Q: The target is a DUF2849 domain-containing protein from Alphaproteobacteria: MARAFRPVVLTANDLVEGDVVWWTGTVWSRDVAEAAVFETPEAAEAAEAALNTPEHAACTVGIVRVEVEMRDGAPFPTLRREQIRAERRPTFDYLPTSKVSEAA

The starting design is a 90-residue minibinder: SSEFERRLQRLIDRQAEDHPDPKFRHKLFRAFDIIVAGRKNKKFLRTIEKYIKKLEKLQRKDDKDGILKLIKDLVKDYKKFLKKKAKELQ

A model of the two together, with the target as the first chain:
Amino acid sequence: MARAFRPVVLTANDLVEGDVVWWTGTVWSRDVAEAAVFETPEAAEAAEAALNTPEHAACTVGIVRVEVEMRDGAPFPTLRREQIRAERRPTFDYLPTSKVSEAA
Amino acid sequence: SSEFERRLQRLIDRQAEDHPDPKFRHKLFRAFDIIVAGRKNKKFLRTIEKYIKKLEKLQRKDDKDGILKLIKDLVKDYKKFLKKKAKELQ
């Protein structure tokens, strides 16, 4: 029985703003749904090597491959840590309390 | 080095999982990545070791504001280091 191959995406953190970013093939995006999906280890390694430049090192840190599965046509990380990294929506529970609510 | 990275990863993940703000979690993930990357360079290693000690102290106190301030300083030092490295390549 052959093991299922899991595609990967490339992720990093933006050095200036700190946001988690995902490589689209041309730019870094904050939305994992826009990530380029690499179907083979060879393609992923080539893409990762192409990002190993001073230009990318000046704006990102921690470039790494992350396993995903496809859900509704978009990549979804398989590891909980990477699912947490992909999360972008704040909740009101961590915001300043009534003052923020007044602004809404 | 692998053991060090696993310990640091666990510390960062614990702080990130306890905080609901994605921006705080993302800054912790960036700090981890800077520490791992910075430790690979002998010229920056001493700076990284100093930050690790401070981070561990602040984590023991559960001082999240102090951790954020320390991370801002780490980013500043890492950026300065990258500029020096780029000039060395001339």

Which part of the target are we looking at?

A: A surface formed by residues N13 to V20, a patch including A57, V61 and G62, and the helix and loop running from R80 to P90. All structures and outcomes here are computer predictions, not measurements. Each mutant is compared with the parent, the best binder so far.

Q: The starting design has no reliable placement on the target, so its contacts are unknown. What does D33W+Y78M do, in binder helices 2 and 4?

A: It is expected to be a weaker binder. The placement stays uncertain, leaving no contacts to explain why.

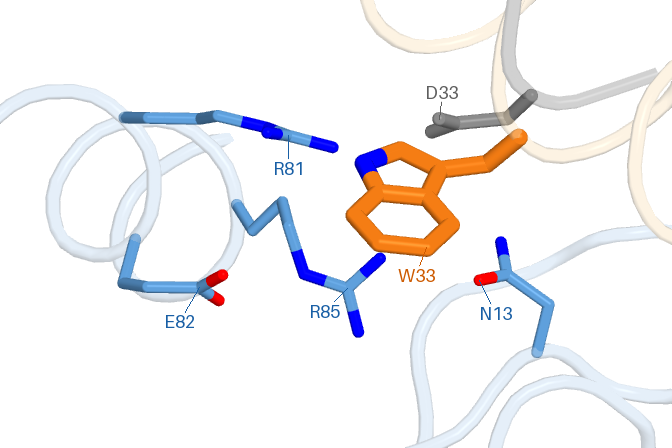
D33W near target N13, R81, E82 and R85, with the parent overlaid on the mutant's pose (old side chain gray, new orange, target blue). These views use one predicted model apiece and draw its polar contacts as dashes; some don't hold up in repeat predictions, and the text doesn't count them.

Q: What about R25S, shortening an arginine in helix 2?

A: The modelled interaction gets weaker. Neither version docks convincingly, so the cause is unclear.

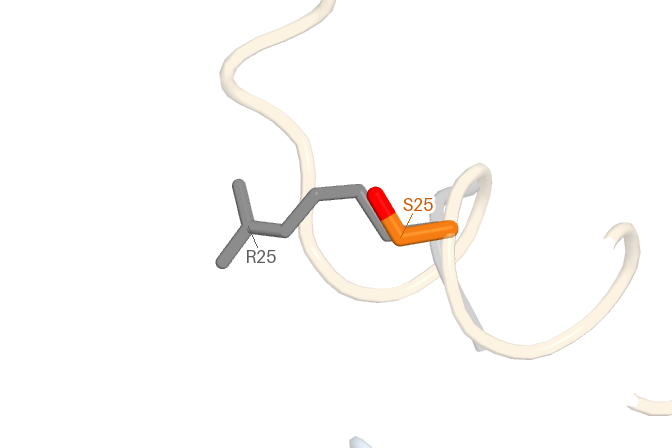
R25S, with the parent overlaid on the mutant's pose and no target residue close enough to draw.

Q: And P20I, in the loop before helix 2?

A: That is predicted to be harmful. Isoleucine frees the backbone from proline's ring, but without a settled pose no structural explanation is available.

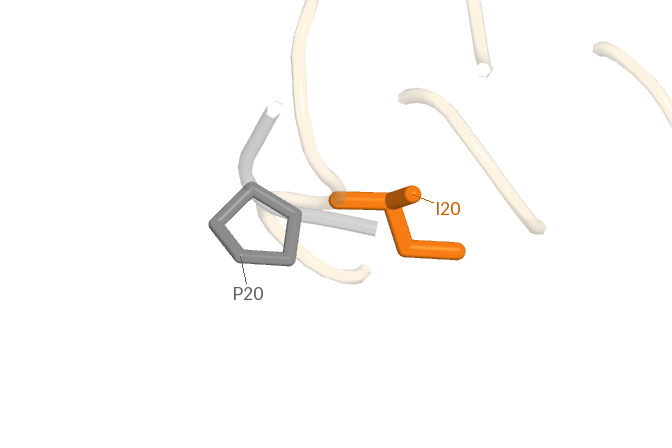
P20I, with the parent overlaid on the mutant's pose and no target residue in range.

Q: How does K61E, a charge reversal in helix 3, fare?

A: It is expected to enhance affinity greatly, and becomes the parent. The binder now has a defined pose, yet its E61 makes no lasting target contact. The effect is presumably indirect: less positive charge may suit an arginine-rich site, or the helices may sit together better.

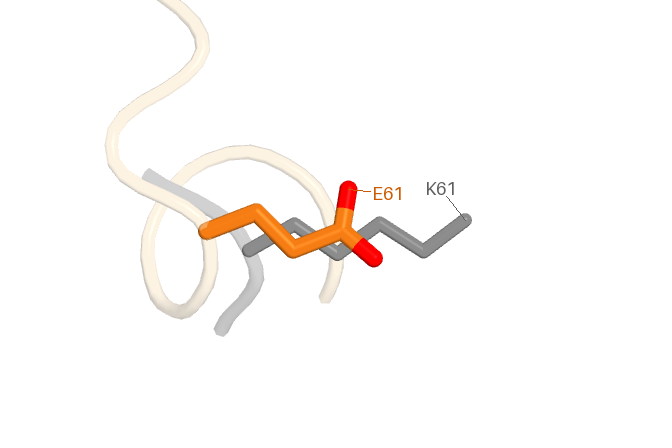
K61E, with no target residue near enough to show.

Q: Binder R25 now grazes target I84, E87, R89 and T91. What happens with R25L?

A: The modelled interaction gets much weaker, and the pose becomes uncertain. As with serine earlier, a long cationic side chain is lost, which may matter beside the target's acidic E87.

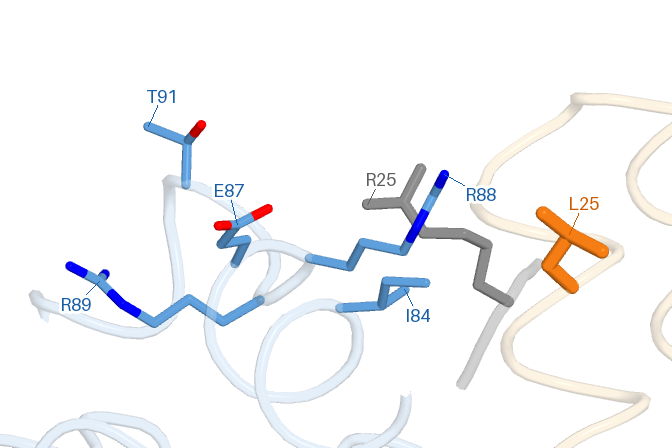
R25L beside target I84, E87, R88, R89 and T91.

Q: In helix 2, R30 lies against target N13, L15 and G18 and hydrogen-bonds to the L15 backbone, while D33 rests on target V61 and G62. What of R30Q+D33A?

A: The pair is predicted to be helpful and is carried forward. Q30 stays against target N13 and G18 and bonds to the backbone of both L15 and V16, while A33 sits on target V61. Binder K27 gains a bond to the target's E17 backbone, and binder H26 loses one to that of E87. An amide probably suits this loop, and alanine a greasy neighbor, but their shares cannot be separated.

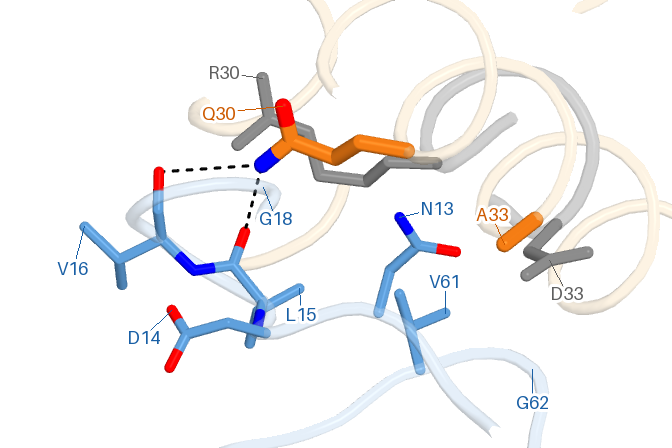
R30Q+D33A among target N13, L15, V16, G18, V61 and G62.

Q: Those positions now grip the target's L15–V16 backbone and touch its V61. What does Q30N+A33P do?

A: This mutant is expected to be a much weaker binder, with no dependable pose. Asparagine may fall short of the loop, and proline may kink helix 2; either could be responsible.

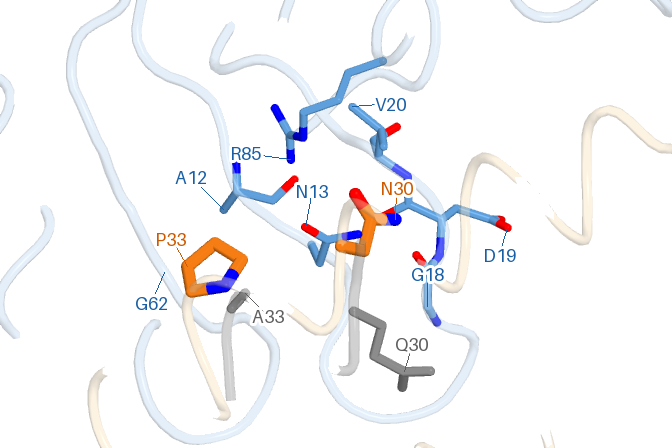
Q30N+A33P overlaid on the parent's pose, near target N13, G18, V20 and G62.

Q: F29, also in helix 2, leans on target I84 and R85. How about F29E?

A: It is expected to reduce affinity sharply. E29 hydrogen-bonds to target N13 and forms a salt bridge with R85, but leaves I84, and the pose shifts. Binder K23 picks up target T91, while binder E17 loses target R80 and I84, and binder P20 its bond to T91. The new polar contacts apparently cannot replace the ring's packing.

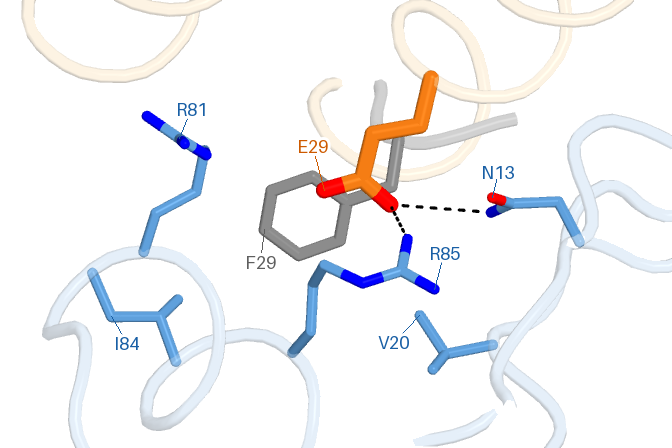
F29E amid target N13, V20, R81, I84 and R85.

Q: And F29M, putting a hydrophobic chain in that same spot by target I84 and R85?

A: That is predicted to be very harmful, and the binder no longer settles in place. Hydrophobicity alone seems insufficient; the broad, rigid ring probably fits better.

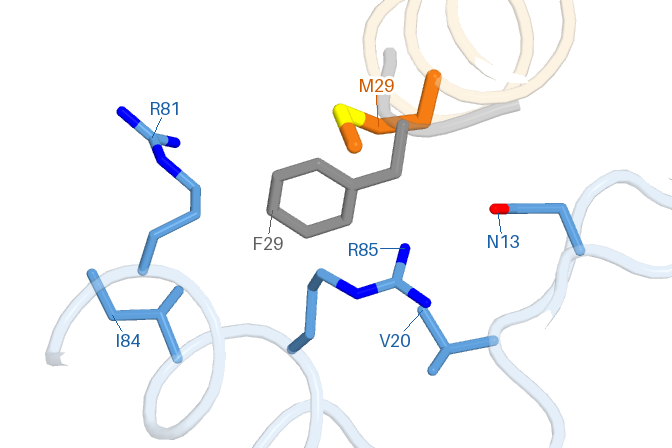
F29M with target N13, V20, R81, I84 and R85.

Q: Loop residue D21 touches and hydrogen-bonds to target Y94, and R25 bonds to the target's E87 backbone. What about D21G+R25K?

A: The modelled interaction gets far weaker, leaving no reliable pose. Glycine removes a side chain and loosens the loop, while lysine keeps the charge without arginine's spread of hydrogen-bond donors. Either may contribute.

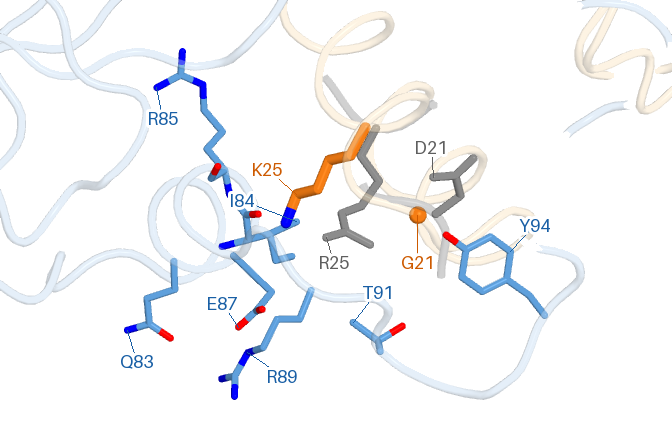
D21G+R25K overlaid on the parent's pose, near target I84, E87, R89, T91 and Y94.

Q: In helix 1, D13 forms a salt bridge with target R81. What does D13P do?

A: A much weaker binder is expected, and its placement is uncertain. Proline removes the charge and interrupts the helix's hydrogen bonding, and both may count.

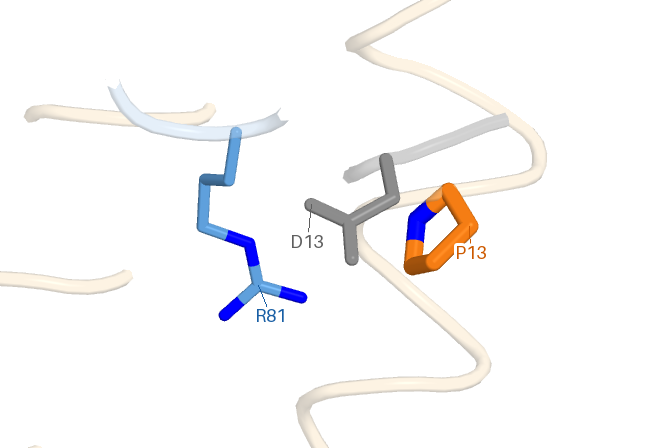
D13P next to target R81.

Q: F29 contacts target I84 and R85, and Q30 bonds to the target's L15 and V16 backbone. How does F29P+Q30L fare?

A: It is expected to reduce affinity greatly, with no convincing docking. The ring and the amide vanish together, and proline likely strains the helix.

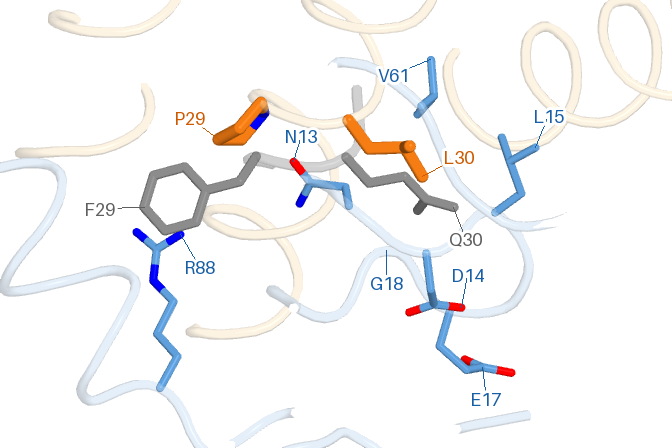
F29P+Q30L near target N13, L15, G18, V61 and R88.

Q: In the binder's loop, E17 pairs with target R80 and touches I84. P20 rests on target F92 and Y94 and shares a backbone bond with T91. What about E17Q+P20R?

A: Together they are predicted to be strongly harmful, and the pose is no longer trustworthy. Losing an acid and adding arginine may both be unwelcome near the target's arginines, and the loop also loses proline's stiffness.

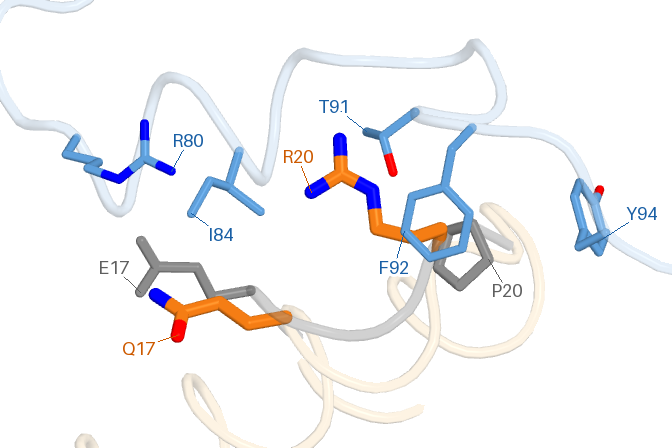
E17Q+P20R overlaid on the parent's pose, near target R80, I84, T91, F92 and Y94.

Q: E17Y+F29L replaces that partner of target R80 and the ring on target I84 and R85. What follows?

A: The modelled interaction gets much weaker, without a clear pose. Tyrosine cannot form the salt bridge, and leucine may fill the ring's space poorly, though neither change is isolated here.

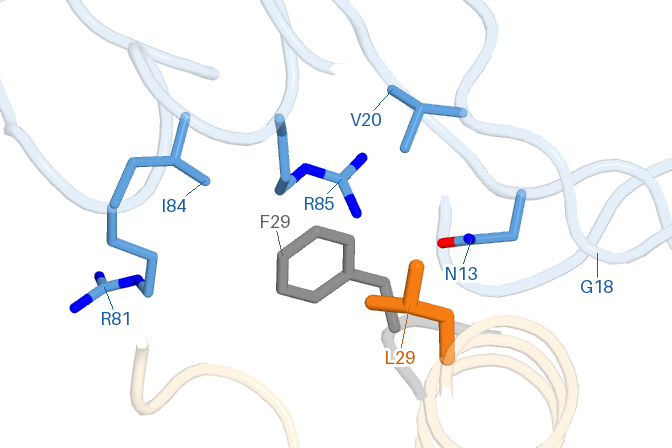
F29L, one of the two changes, among target N13, V20, R81, I84 and R85.

Q: F32, in helix 2, has no consistent target contact. What does F32E do?

A: This is expected to be a stronger binder, and it becomes the parent. E32 forms a salt bridge with target R81, while binder P20 and D21 let go of target Y94. Trading an idle hydrophobic group for a complementary charge probably outweighs that loss.

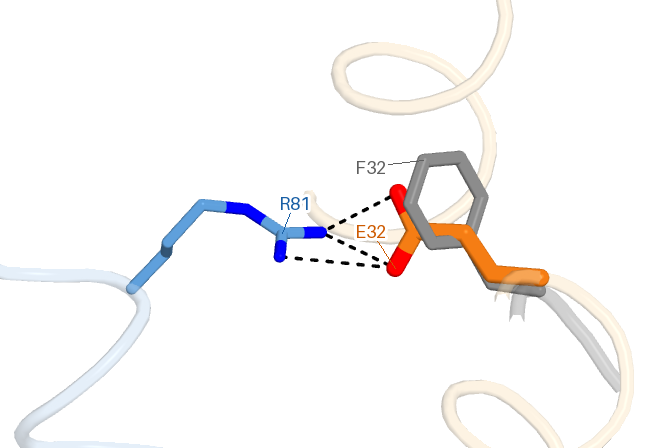
F32E beside target R81.

Q: Q9 in helix 1 lies against target R81, and L82 in helix 4 brushes target L15 and A57. And Q9W+L82V?

A: These changes are expected to reduce affinity. W9 finds no stable contact, V82 only brushes target A57, and binder D13 stops packing against target R81. Thinner contact at both edges is a plausible cause.

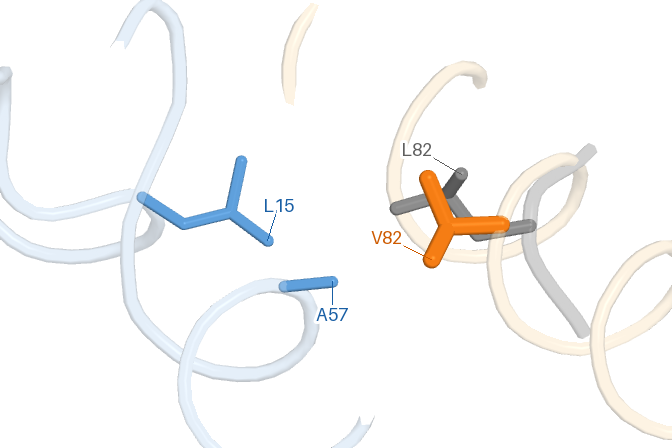
L82V, one of the two changes, near target L15 and A57.

Q: A16 in helix 1 makes no regular target contact, and P22, at the start of helix 2, rests on target R88, R89 and P90. How about A16T+P22V?

A: The modelled interaction gets stronger, so both are kept. T16 grazes target I84, V22 touches only target R88, and binder D13 loses its packing on target R81, though their salt bridge remains. These contacts do not readily explain the gain.

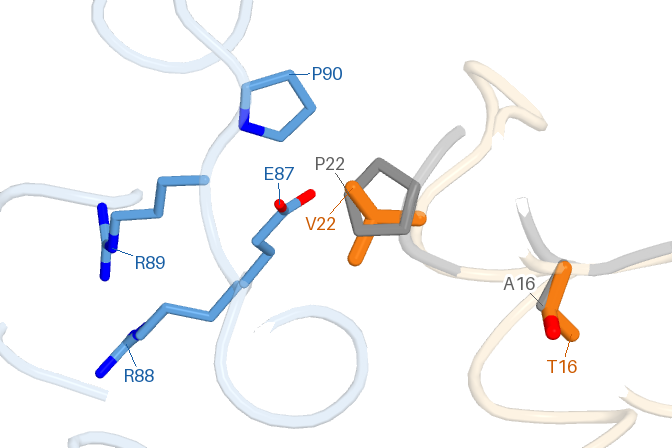
A16T+P22V, with target E87, R88, R89 and P90 drawn.

Q: With T16 just reaching target I84 and E32 paired with target R81, what does T16I+E32L do?

A: It is predicted to be very harmful. I16 and binder R25 now pack against target I84, but L32 makes no lasting contact, binder D13 loses its salt bridge to target R81, and binder F29 leaves target V20. Losing both charge pairs with R81 likely costs more than the added packing returns.

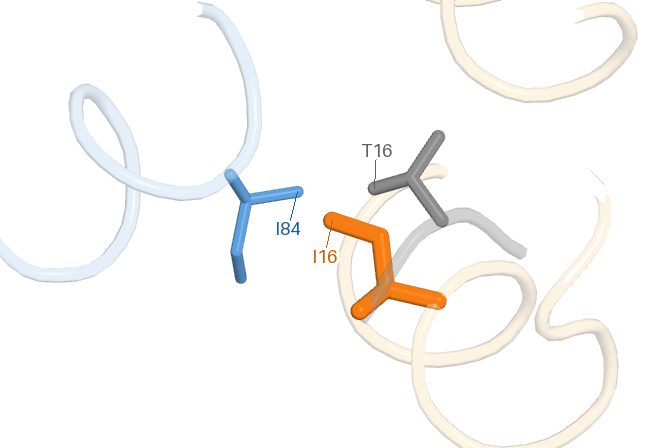
T16I, one of the two changes, against target I84.

Q: Which design comes out best overall?

A: The one carrying A16T+P22V+R30Q+F32E+D33A+K61E. It is expected to be a much stronger binder than the start, with a confidently modelled interface: SSEFERRLQRLIDRQTEDHPDVKFRHKLFQAEAIIVAGRKNKKFLRTIEKYIKKLEKLQREDDKDGILKLIKDLVKDYKKFLKKKAKELQ

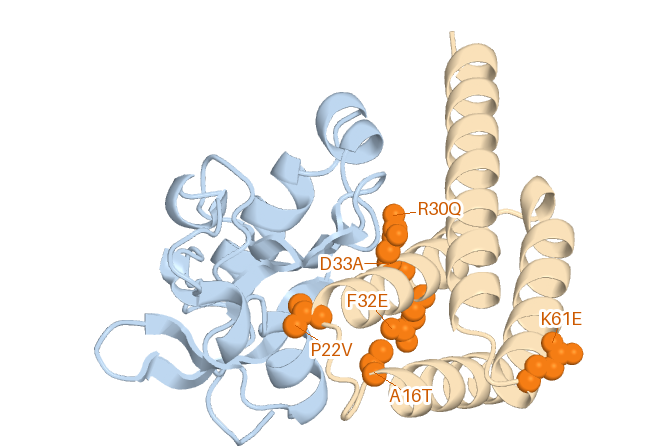
The final complex, with the target pale blue, the binder pale orange and side chains that differ from the start as orange spheres.

Q: So what does this target want from a binder?

A: The predictions favor an interface built around helix 2. At its center is an aromatic ring at binder position 29, against target V20, R81, I84 and R85. Binder H26, K27 and Q30 supply hydrogen bonds to the target's backbone, with H26 reaching V20, R85 and E87, K27 reaching E17, and Q30 reaching L15 and V16.

They also favor matched charges: acids at binder positions 13 and 32 for target R81, binder R25 for target E87, and binder K23 for target D19. Small, nonpolar A33 joins binder I34 and Y78 on the target's L15 and V61 patch, while binder K79 lies along L15 and V16. Away from the interface, glutamate is preferred to lysine at binder position 61.

The predictions argue against replacing binder F29 or R25, putting proline within the contacting helices, or giving up the acids facing target R81 for extra hydrophobic contact. The evidence is firmest where a change stands alone, as with F29E, F29M, R25L and F32E.